# Reshaping a minibinder for a HEPN domain protein

The target is a HEPN domain-containing protein from Bacteroidales, possibly just one domain of it. Its binding site is mostly helical, with nonpolar side chains lying among many lysines and arginines and a few acidic residues.

Target sequence: MLETKRFLYVGFMCHQVIEKALKAYWSKVLEEHPLKIHHLSRLAAKSGLTYELSEEQLDFIDSLEPLNIEARSPLYKDRLMKTLTEERCKELVKQTDELRLWIKSRL

Starting minibinder, 86 residues: MSLSKKELKEVEFQEKIVKFLKAILDNPSVDILFEAYKAFLEYDEEDAESFYPALLFIAKKVNPDTYREIFNALKEATREFRRRRR

Here is the predicted structure of the unmutated complex.
Amino acid sequence: MLETKRFLYVGFMCHQVIEKALKAYWSKVLEEHPLKIHHLSRLAAKSGLTYELSEEQLDFIDSLEPLNIEARSPLYKDRLMKTLTEERCKELVKQTDELRLWIKSRL
Amino acid sequence: MSLSKKELKEVEFQEKIVKFLKAILDNPSVDILFEAYKAFLEYDEEDAESFYPALLFIAKKVNPDTYREIFNALKEATREFRRRRR
């Protein structure tokens, strides 16, 4: 099933879009290079953005953390792929677009 | 209001990637594939390298000739990137 593998890529790219949005915010607000980390909640906290995020936005950020599959084992990726549905991926993309636009508005 | 060149480039990249993500879930077109490909080449290659596998996977399904063109361009960019890690 090639369709479930593309869902894995969708999840990963959602994580990366938000990581890059948070790093752009960091660079703008602190006028320095962001830490070279991939943990989204930590990026938000250290840049100060956490104080402006809603509970819903924070929960969404937390839900993206498992989707950073670049350093994960094939077994982990296979298990994650089985939990990803088309409907979940559509929701992830929608929420990612909404959050990145919200972050953009803060630049 | 005013965004630096770097910030504008970042925002534009994000927009193109979200558009590509929506296409992955539906029916990607050749135009969307080339748009995403251009976005990856214009973006900081260190951060963009992680998107290459998804782009290549979808390109192969949509158009073999487009896949070959994108694959060769990304392979060359990836080689240069890996030599000069920043």
């Amino acid at each position: 099933m090639l369709e479930t593998k593309r869902f894995l890529y969708v999840g990963f790219m959602c994580h990366q879009v938000i990581e890059k949005a948070l790093k752009a915010y960091w660079s703008k607000v602190l006028e320095e290079h962001p830490l070279k980390i991939h943990h989204l909640s930590r990026l938000a906290a250290k840049s100060g953005l956490t104080y402006e995020l809603s509970e819903e936005q924070l929960d969404f950020i937390d839900s993206l953390e498992p989707l950073n599959i670049e350093a994960r084992s094939p077994l982990y990726k296979d298990r994650l792929m089985k939990t990803l549905t088309e409907e979940r991926c559509k929701e992830l993309v929608k929420q990612t677009d909404e959050l990145r636009l919200w972050i953009k508005s803060r630049l | 209001m005013s965004l630096s060149k770097k910030e504008l480039k970042e925002v534009e990249f994000q927009e193109k990637i979200v558009k590509f993500l929506k296409a992955i879930l539906d029916n990607p077109s050749v135009d969307i594939l080339f748009e995403a490909y251009k976005a990856f080449l214009e973006y900081d290659e260190e951060d963009a390298e992680s998107f290459y596998p998804a782009l290549l996977f979808i390109a192969k399904k949509v158009n073999p000739d487009t896949y070959r063109e994108i694959f060769n361009a990304l392979k060359e960019a990836t080689r240069e990137f890996r030599r000069r890690r920043r």

The structures and binding effects described here may be plausible, but all are computed rather than measured. Each mutant is made from, and compared with, the best design so far, called the incumbent. Replacements are always in the binder.

## 1. Positions 15 and 51

Problem: In binder helix 1, E15 forms salt bridges with target R100 and K104. In helix 3, F51 rests on target M13, Q16 and K20. What follows from E to K at position 15 and F to S at position 51?

Solution: Computed binding goes down sharply, and the starting design stays. No reliable bound arrangement emerges. Charge repulsion, lost aromatic packing or both could be responsible.

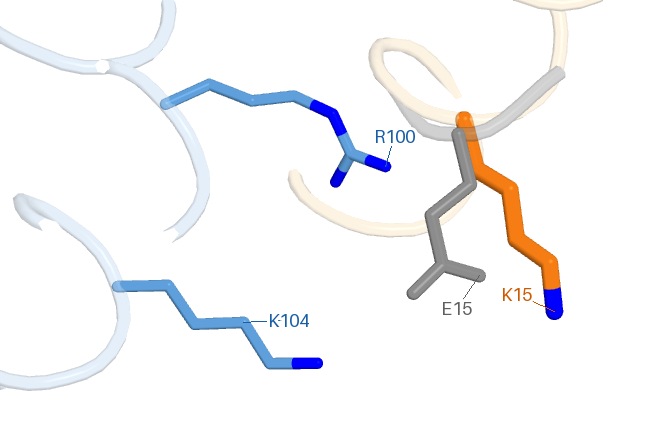
E to K at position 15 near target R100 and K104, with the old side chain gray, the new one orange and target residues blue. In every panel, a dashed line is a polar contact in that particular model; a bond that most other predictions lack is treated as absent in the text.

## 2. Positions 36, 50 and 54

Problem: A36 in binder helix 2 has no steady target contact, S50 touches target F12, and A54 meets target Y9 and M13. What happens with A to G at position 36, S to K at position 50 and A to I at position 54?

Solution: Computed binding is about level, so the incumbent stays. K50 pairs with target E70, and I54 keeps alanine's partners. The new salt bridge may be worth little, or glycine may offset it by loosening its helix.

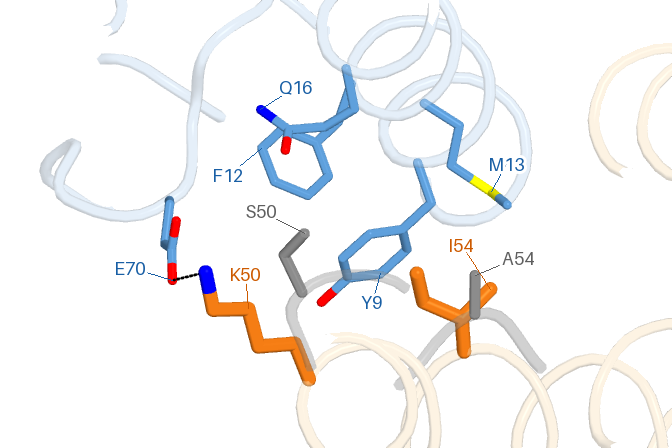
S to K at position 50 and A to I at position 54, with target Y9, F12, M13 and E70.

## 3. Positions 6, 50 and 57

Problem: Binder K6 in helix 1 lacks a steady partner, S50 touches target F12, and F57 in helix 3 lies against target L2 and Y9. How do K to Y at position 6, S to K at position 50 and F to E at position 57 fare?

Solution: Computed binding goes up, and all three replacements enter the incumbent. Y6 settles against target S27 and P34, while K50 only grazes the target. E57 keeps contact with target Y9 and forms a salt bridge with K5. The added ring and charge pair are plausible contributors, though neither is isolated.

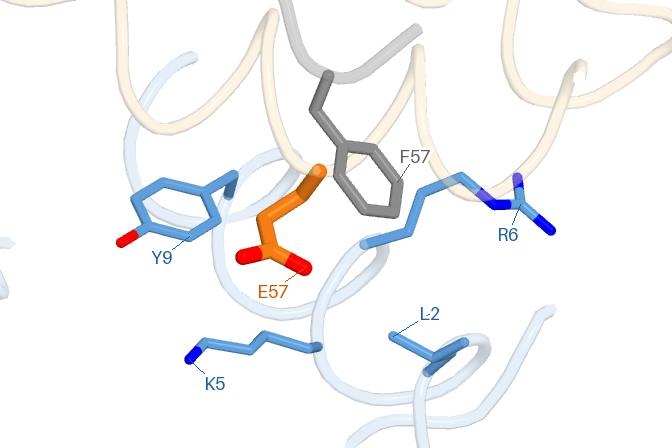
F to E at position 57, with target L2, K5, R6 and Y9.

## 4. Positions 15 and 54

Problem: Binder E15 pairs with target R100 and K104, and A54 touches target Y9. What comes of E to L at position 15 and A to K at position 54?

Solution: Computed binding goes down, and the mutant is dropped. L15 still touches target R100 but cannot form salt bridges, and K54 stays against target Y9. The cost may lie in the missing acid, or in fitting a long, charged side chain where alanine sat.

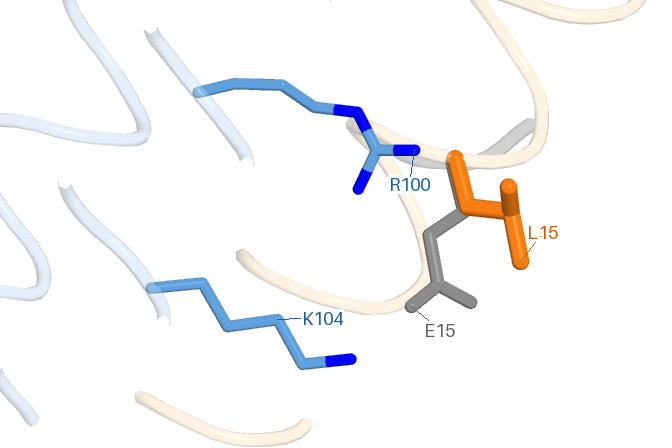
E to L at position 15, with target R100 and K104.

## 5. Positions 7 and 15

Problem: E7 in binder helix 1 hydrogen bonds to target S27 and the backbone of K28, while E15 pairs with target R100 and K104. What about E to D at position 7 and E to K at position 15?

Solution: The incumbent holds, as computed binding goes down. D7 merely brushes target A24, and K15 hardly reaches target R100. Aspartate may be too short for the old hydrogen bonds, and lysine faces like charges.

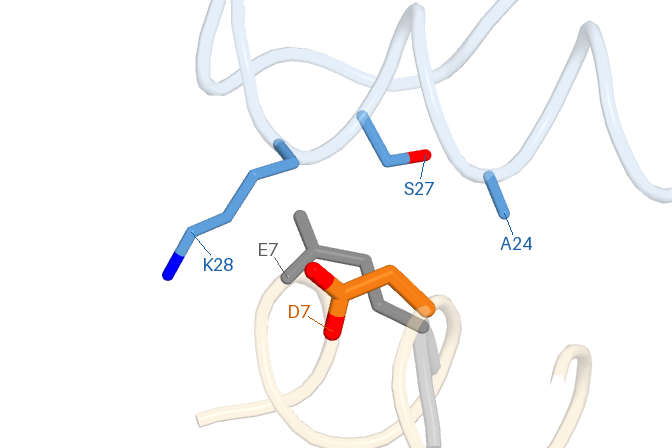
E to D at position 7, with target A24, S27 and K28.

## 6. Positions 7 and 15 again

Problem: The same binder glutamates face target S27 and K28, and target R100 and K104, respectively. What do E to L at position 7 and E to M at position 15 do?

Solution: Computed binding goes down, so neither is kept. The binder shifts, placing L7 against target K20, K23 and A24, and M15 against target T96, D97 and R100. The new packing apparently fails to repay the loss of the earlier contacts.

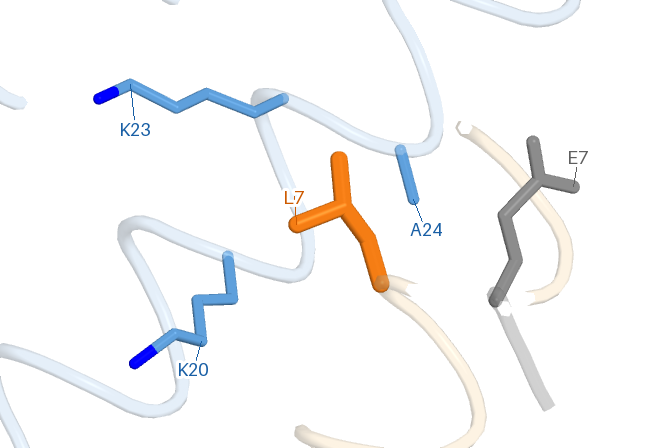
E to L at position 7, with the old binder overlaid on the new pose beside target K20, K23 and A24.

## 7. Positions 7, 10 and 13

Problem: Along binder helix 1, E7 bonds to target S27 and K28, E10 forms a salt bridge with target K20, and F13 leans on that lysine. What results from E to F at position 7, E to S at position 10 and F to L at position 13?

Solution: Computed binding hardly moves, and the incumbent remains. F7 meets target A24, K28 and L107. S10 hydrogen bonds to the backbone of target K20, which L13 also touches. These contacts may compensate for those given up.

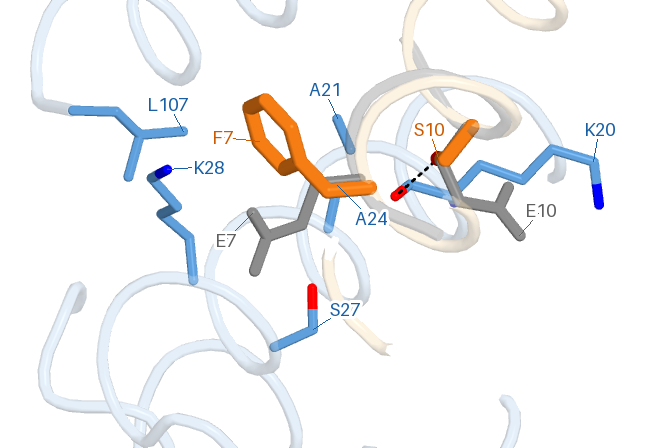
E to F at position 7 and E to S at position 10, with target K20, A24, S27, K28 and L107.

## 8. Positions 10, 21 and 53

Problem: Binder E10 pairs with target K20, L21 in helix 1 nestles among target V10, M13 and V93, and P53 in helix 3 touches target Y9. How do E to R at position 10, L to K at position 21 and P to M at position 53 fare?

Solution: Computed binding goes down steeply, and the mutant is discarded. With no dependable model of the complex, the cause is uncertain. Burying lysine in a nonpolar patch is probably costly, and arginine may repel target K20.

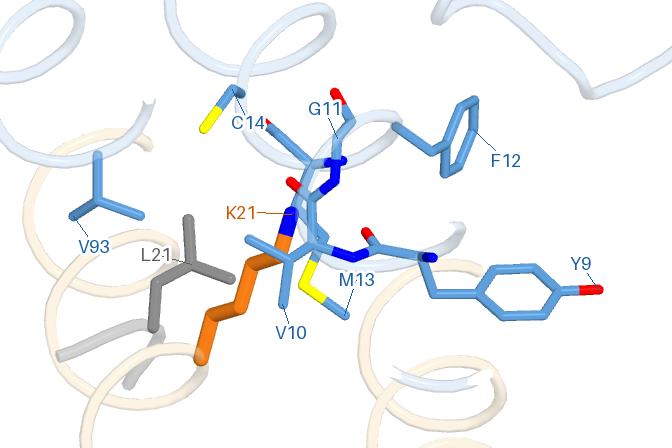
L to K at position 21, with the mutant overlaid on the earlier pose near target V10, M13 and V93.

## 9. Positions 44 and 55

Problem: Neither D44, in a binder loop, nor L55, in helix 3, steadily touches the target. What follows from D to S at position 44 and L to I at position 55?

Solution: Computed binding goes up, making this mutant the incumbent. Neither new residue has a steady target partner, so the contacts do not explain the gain.

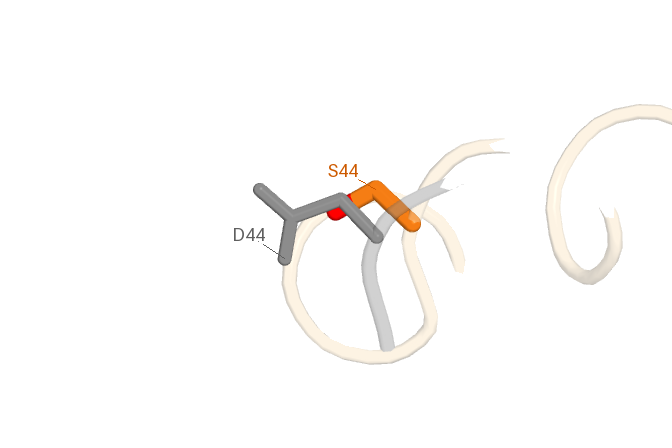
D to S at position 44, with no target residue near enough to draw.

## 10. Positions 6, 14 and 25

Problem: In binder helix 1, Y6 touches target S27 and P34; Q14 meets target V17, K20, A21 and R100; and L25 sits among target F7, V10, C89, K90 and V93. What happens with Y to G at position 6, Q to Y at position 14 and L to Q at position 25?

Solution: Computed binding goes down a long way, and the incumbent stands. G6 loses contact, and Y14 retains only target K20 and A21. Q25 hydrogen bonds to the backbone of target C89 but leaves F7 and V10. Thinner nonpolar packing along the helix is a likely cause.

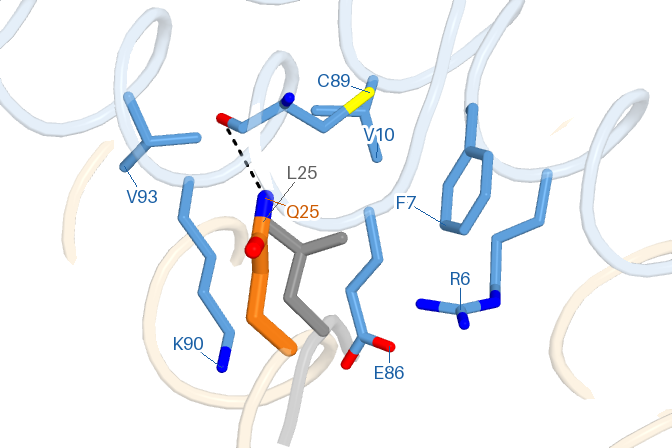
L to Q at position 25, with target F7, V10, C89, K90 and V93.

## 11. Positions 52 and 61

Problem: In binder helix 3, Y52 has no steady target contact, and K61 touches target E3. What comes of Y to K at position 52 and K to E at position 61?

Solution: Computed binding goes up greatly, and both replacements join the incumbent. K52 makes no steady contact, while E61 forms a salt bridge with target R6 despite lying near target E3. That pairing may explain the gain, though position 52 could contribute. Binder E15 loses its salt bridges here, so they appear dispensable.

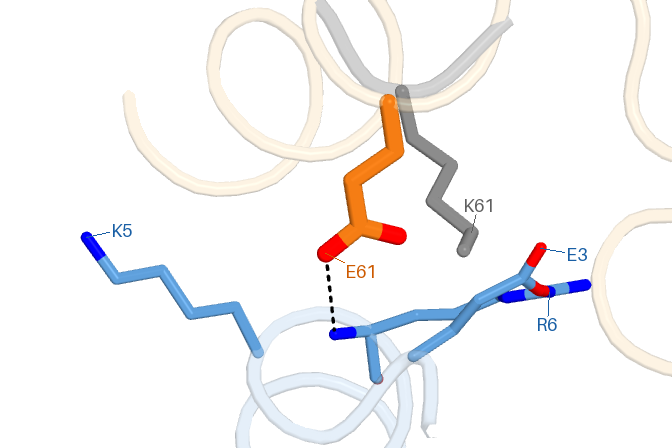
K to E at position 61, with target E3, K5 and R6.

## 12. Positions 10 and 51

Problem: Binder E10 pairs with target K20, and F51 covers target F12, M13 and Q16. What do E to Q at position 10 and F to A at position 51 do?

Solution: Neither is kept, because computed binding goes down sharply. Q10 touches target A24, A51 has no steady partner, and binder E61 loses its bridge to target R6. Removing the ring probably leaves a gap, although the lost charge pairs may also matter.

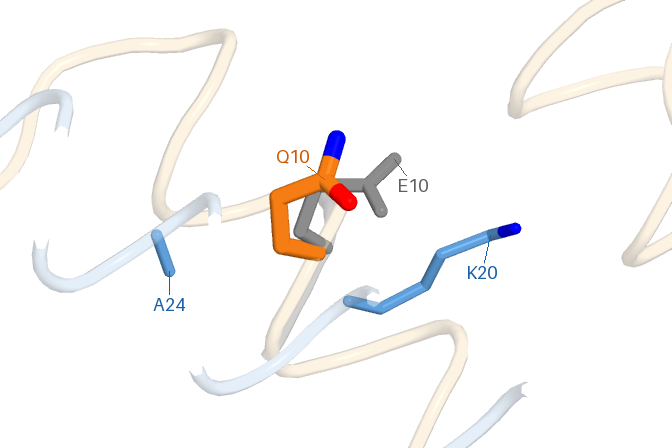
E to Q at position 10, with target K20 and A24.

## 13. Positions 50 and 61

Problem: Binder K50 lies against target F12 and E70, and E61 pairs with target R6. What about K to D at position 50 and E to H at position 61?

Solution: Computed binding goes down heavily, leaving the incumbent in place. D50 sits near the like charge of target E70, and H61 touches target E3 and R6 without a salt bridge. Poorer charge matching at either position could be the reason.

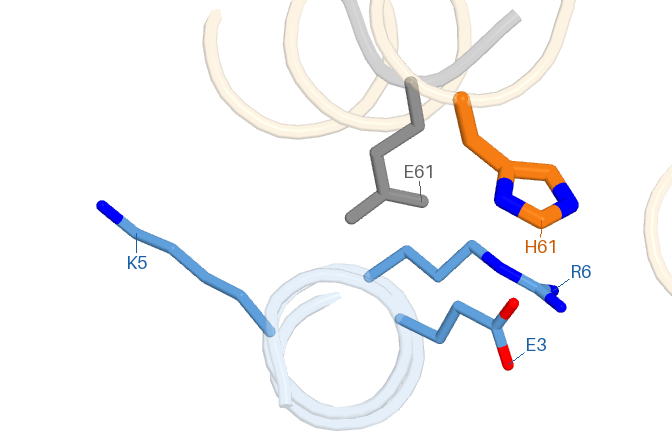
E to H at position 61, with target E3, K5 and R6.

## 14. Positions 6, 28 and 40

Problem: Binder Y6 rests on target S27 and P34, loop residue P28 grazes target R6, and F40 in helix 2 touches target M13. What results from Y to M at position 6, P to Q at position 28 and F to L at position 40?

Solution: Computed binding goes down by a wide margin, and the mutant is set aside. None of the new residues holds a target contact. The two aromatic rings may provide a fit that their replacements cannot.

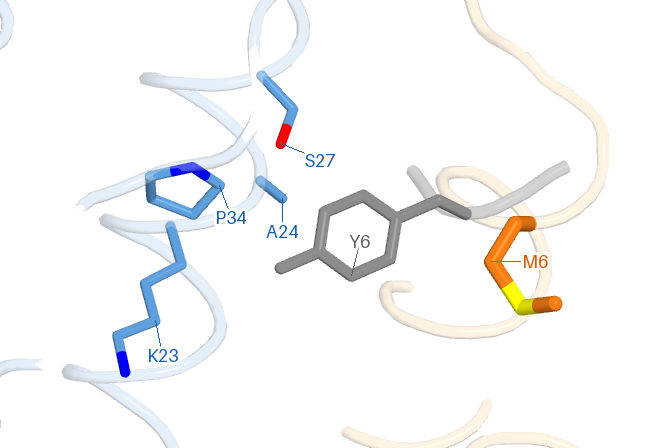
Y to M at position 6, with target K23, A24, S27 and P34.

## 15. Positions 10, 12 and 23

Problem: In binder helix 1, E10 pairs with target K20, while E12 and A23 lack steady partners. How do E to Q at position 10, E to D at position 12 and A to Q at position 23 fare?

Solution: Computed binding is essentially unchanged, and the incumbent stays. Q10 only skims target K20 and A24, and the other two still lack partners. The salt bridge from position 10 seems to add little.

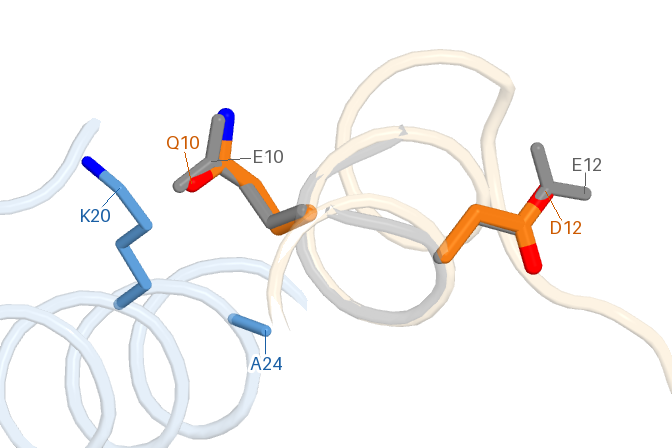
E to Q at position 10 and E to D at position 12, with target K20 and A24.

## 16. Positions 10 and 40

Problem: Binder E10 pairs with target K20, and F40 touches target M13. What follows from E to Q at position 10 and F to L at position 40?

Solution: Computed binding goes down steeply, so both are dropped. Q10 lies against target K20 and A24, while L40 loses target M13. Since the previous mutant tolerates Q10, suspicion falls mainly on removing the ring at position 40. The same reasoning points to binder F51 in mutant 12.

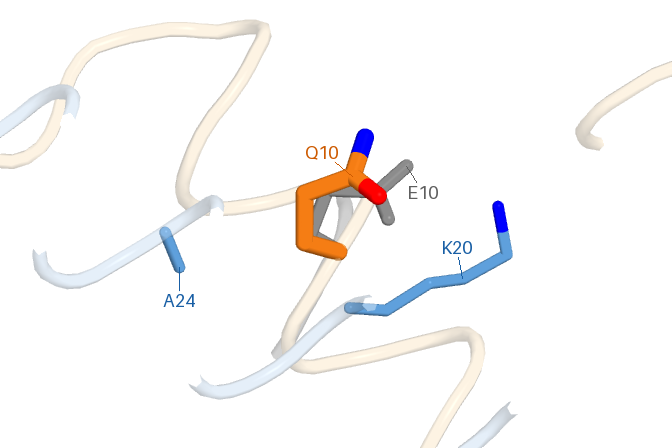
E to Q at position 10, beside target K20 and A24.

## 17. Positions 20 and 61

Problem: F20 in binder helix 1 touches target M13, and E61 pairs with target R6. What happens with F to L at position 20 and E to W at position 61?

Solution: Computed binding goes down greatly, and the incumbent holds. L20 still reaches target M13, but binder F40 no longer does. W61 lies against target E3 and R6 with no salt bridge. Disturbed packing and the missing charge may both contribute.

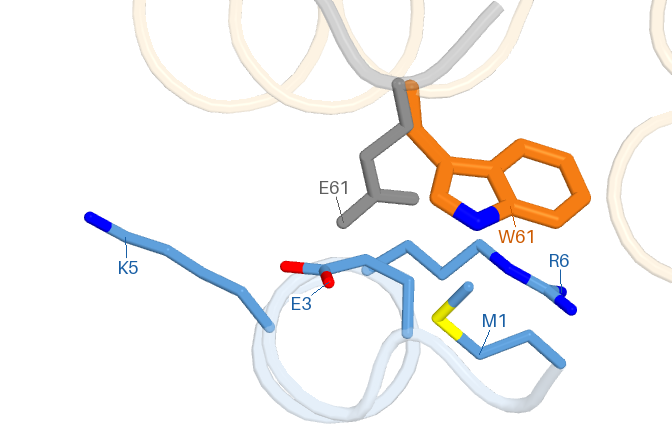
E to W at position 61, with target M1, E3, K5 and R6.

## The resulting design

The best design is mutant 11, whose computed binding is far above that of the start. It carries Y6, K50 and E57 from mutant 3, S44 and I55 from mutant 9, and its own K52 and E61.

Final sequence: MSLSKYELKEVEFQEKIVKFLKAILDNPSVDILFEAYKAFLEYSEEDAEKFKPAILEIAKEVNPDTYREIFNALKEATREFRRRRR

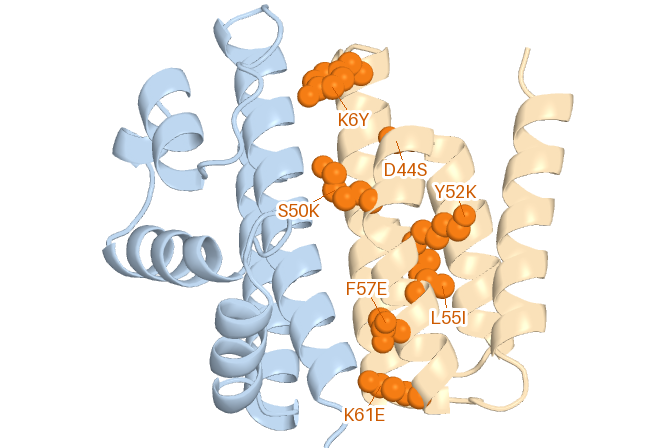
The final complex, with the target pale blue, the binder pale orange and side chains that differ from the start as orange spheres.

## What this target wants

The predictions favor a nonpolar center, with binder F20, F40 and F51 around target M13, and binder L21 and L25 against target V10 and its neighbors. The case for aromatic rings is strongest at positions 40 and 51. Further along the interface, the favored design keeps Q14 against target V17 and A21, and Y6 against target S27 and P34.

At the rim, the predictions favor glutamates at binder positions 57 and 61, facing target K5 and R6, and lysine over aspartate at position 50, near target E70. The polar contacts of binder E7, E10 and E15 seem more negotiable, although every mutant that replaces E15 lowers computed binding.

Because the replacements come in groups, these individual preferences remain inferences. The predictions argue against shrinking the central aromatics, putting charged or polar side chains at positions 21 and 25, and giving up the ring at position 6 or the acid at position 61.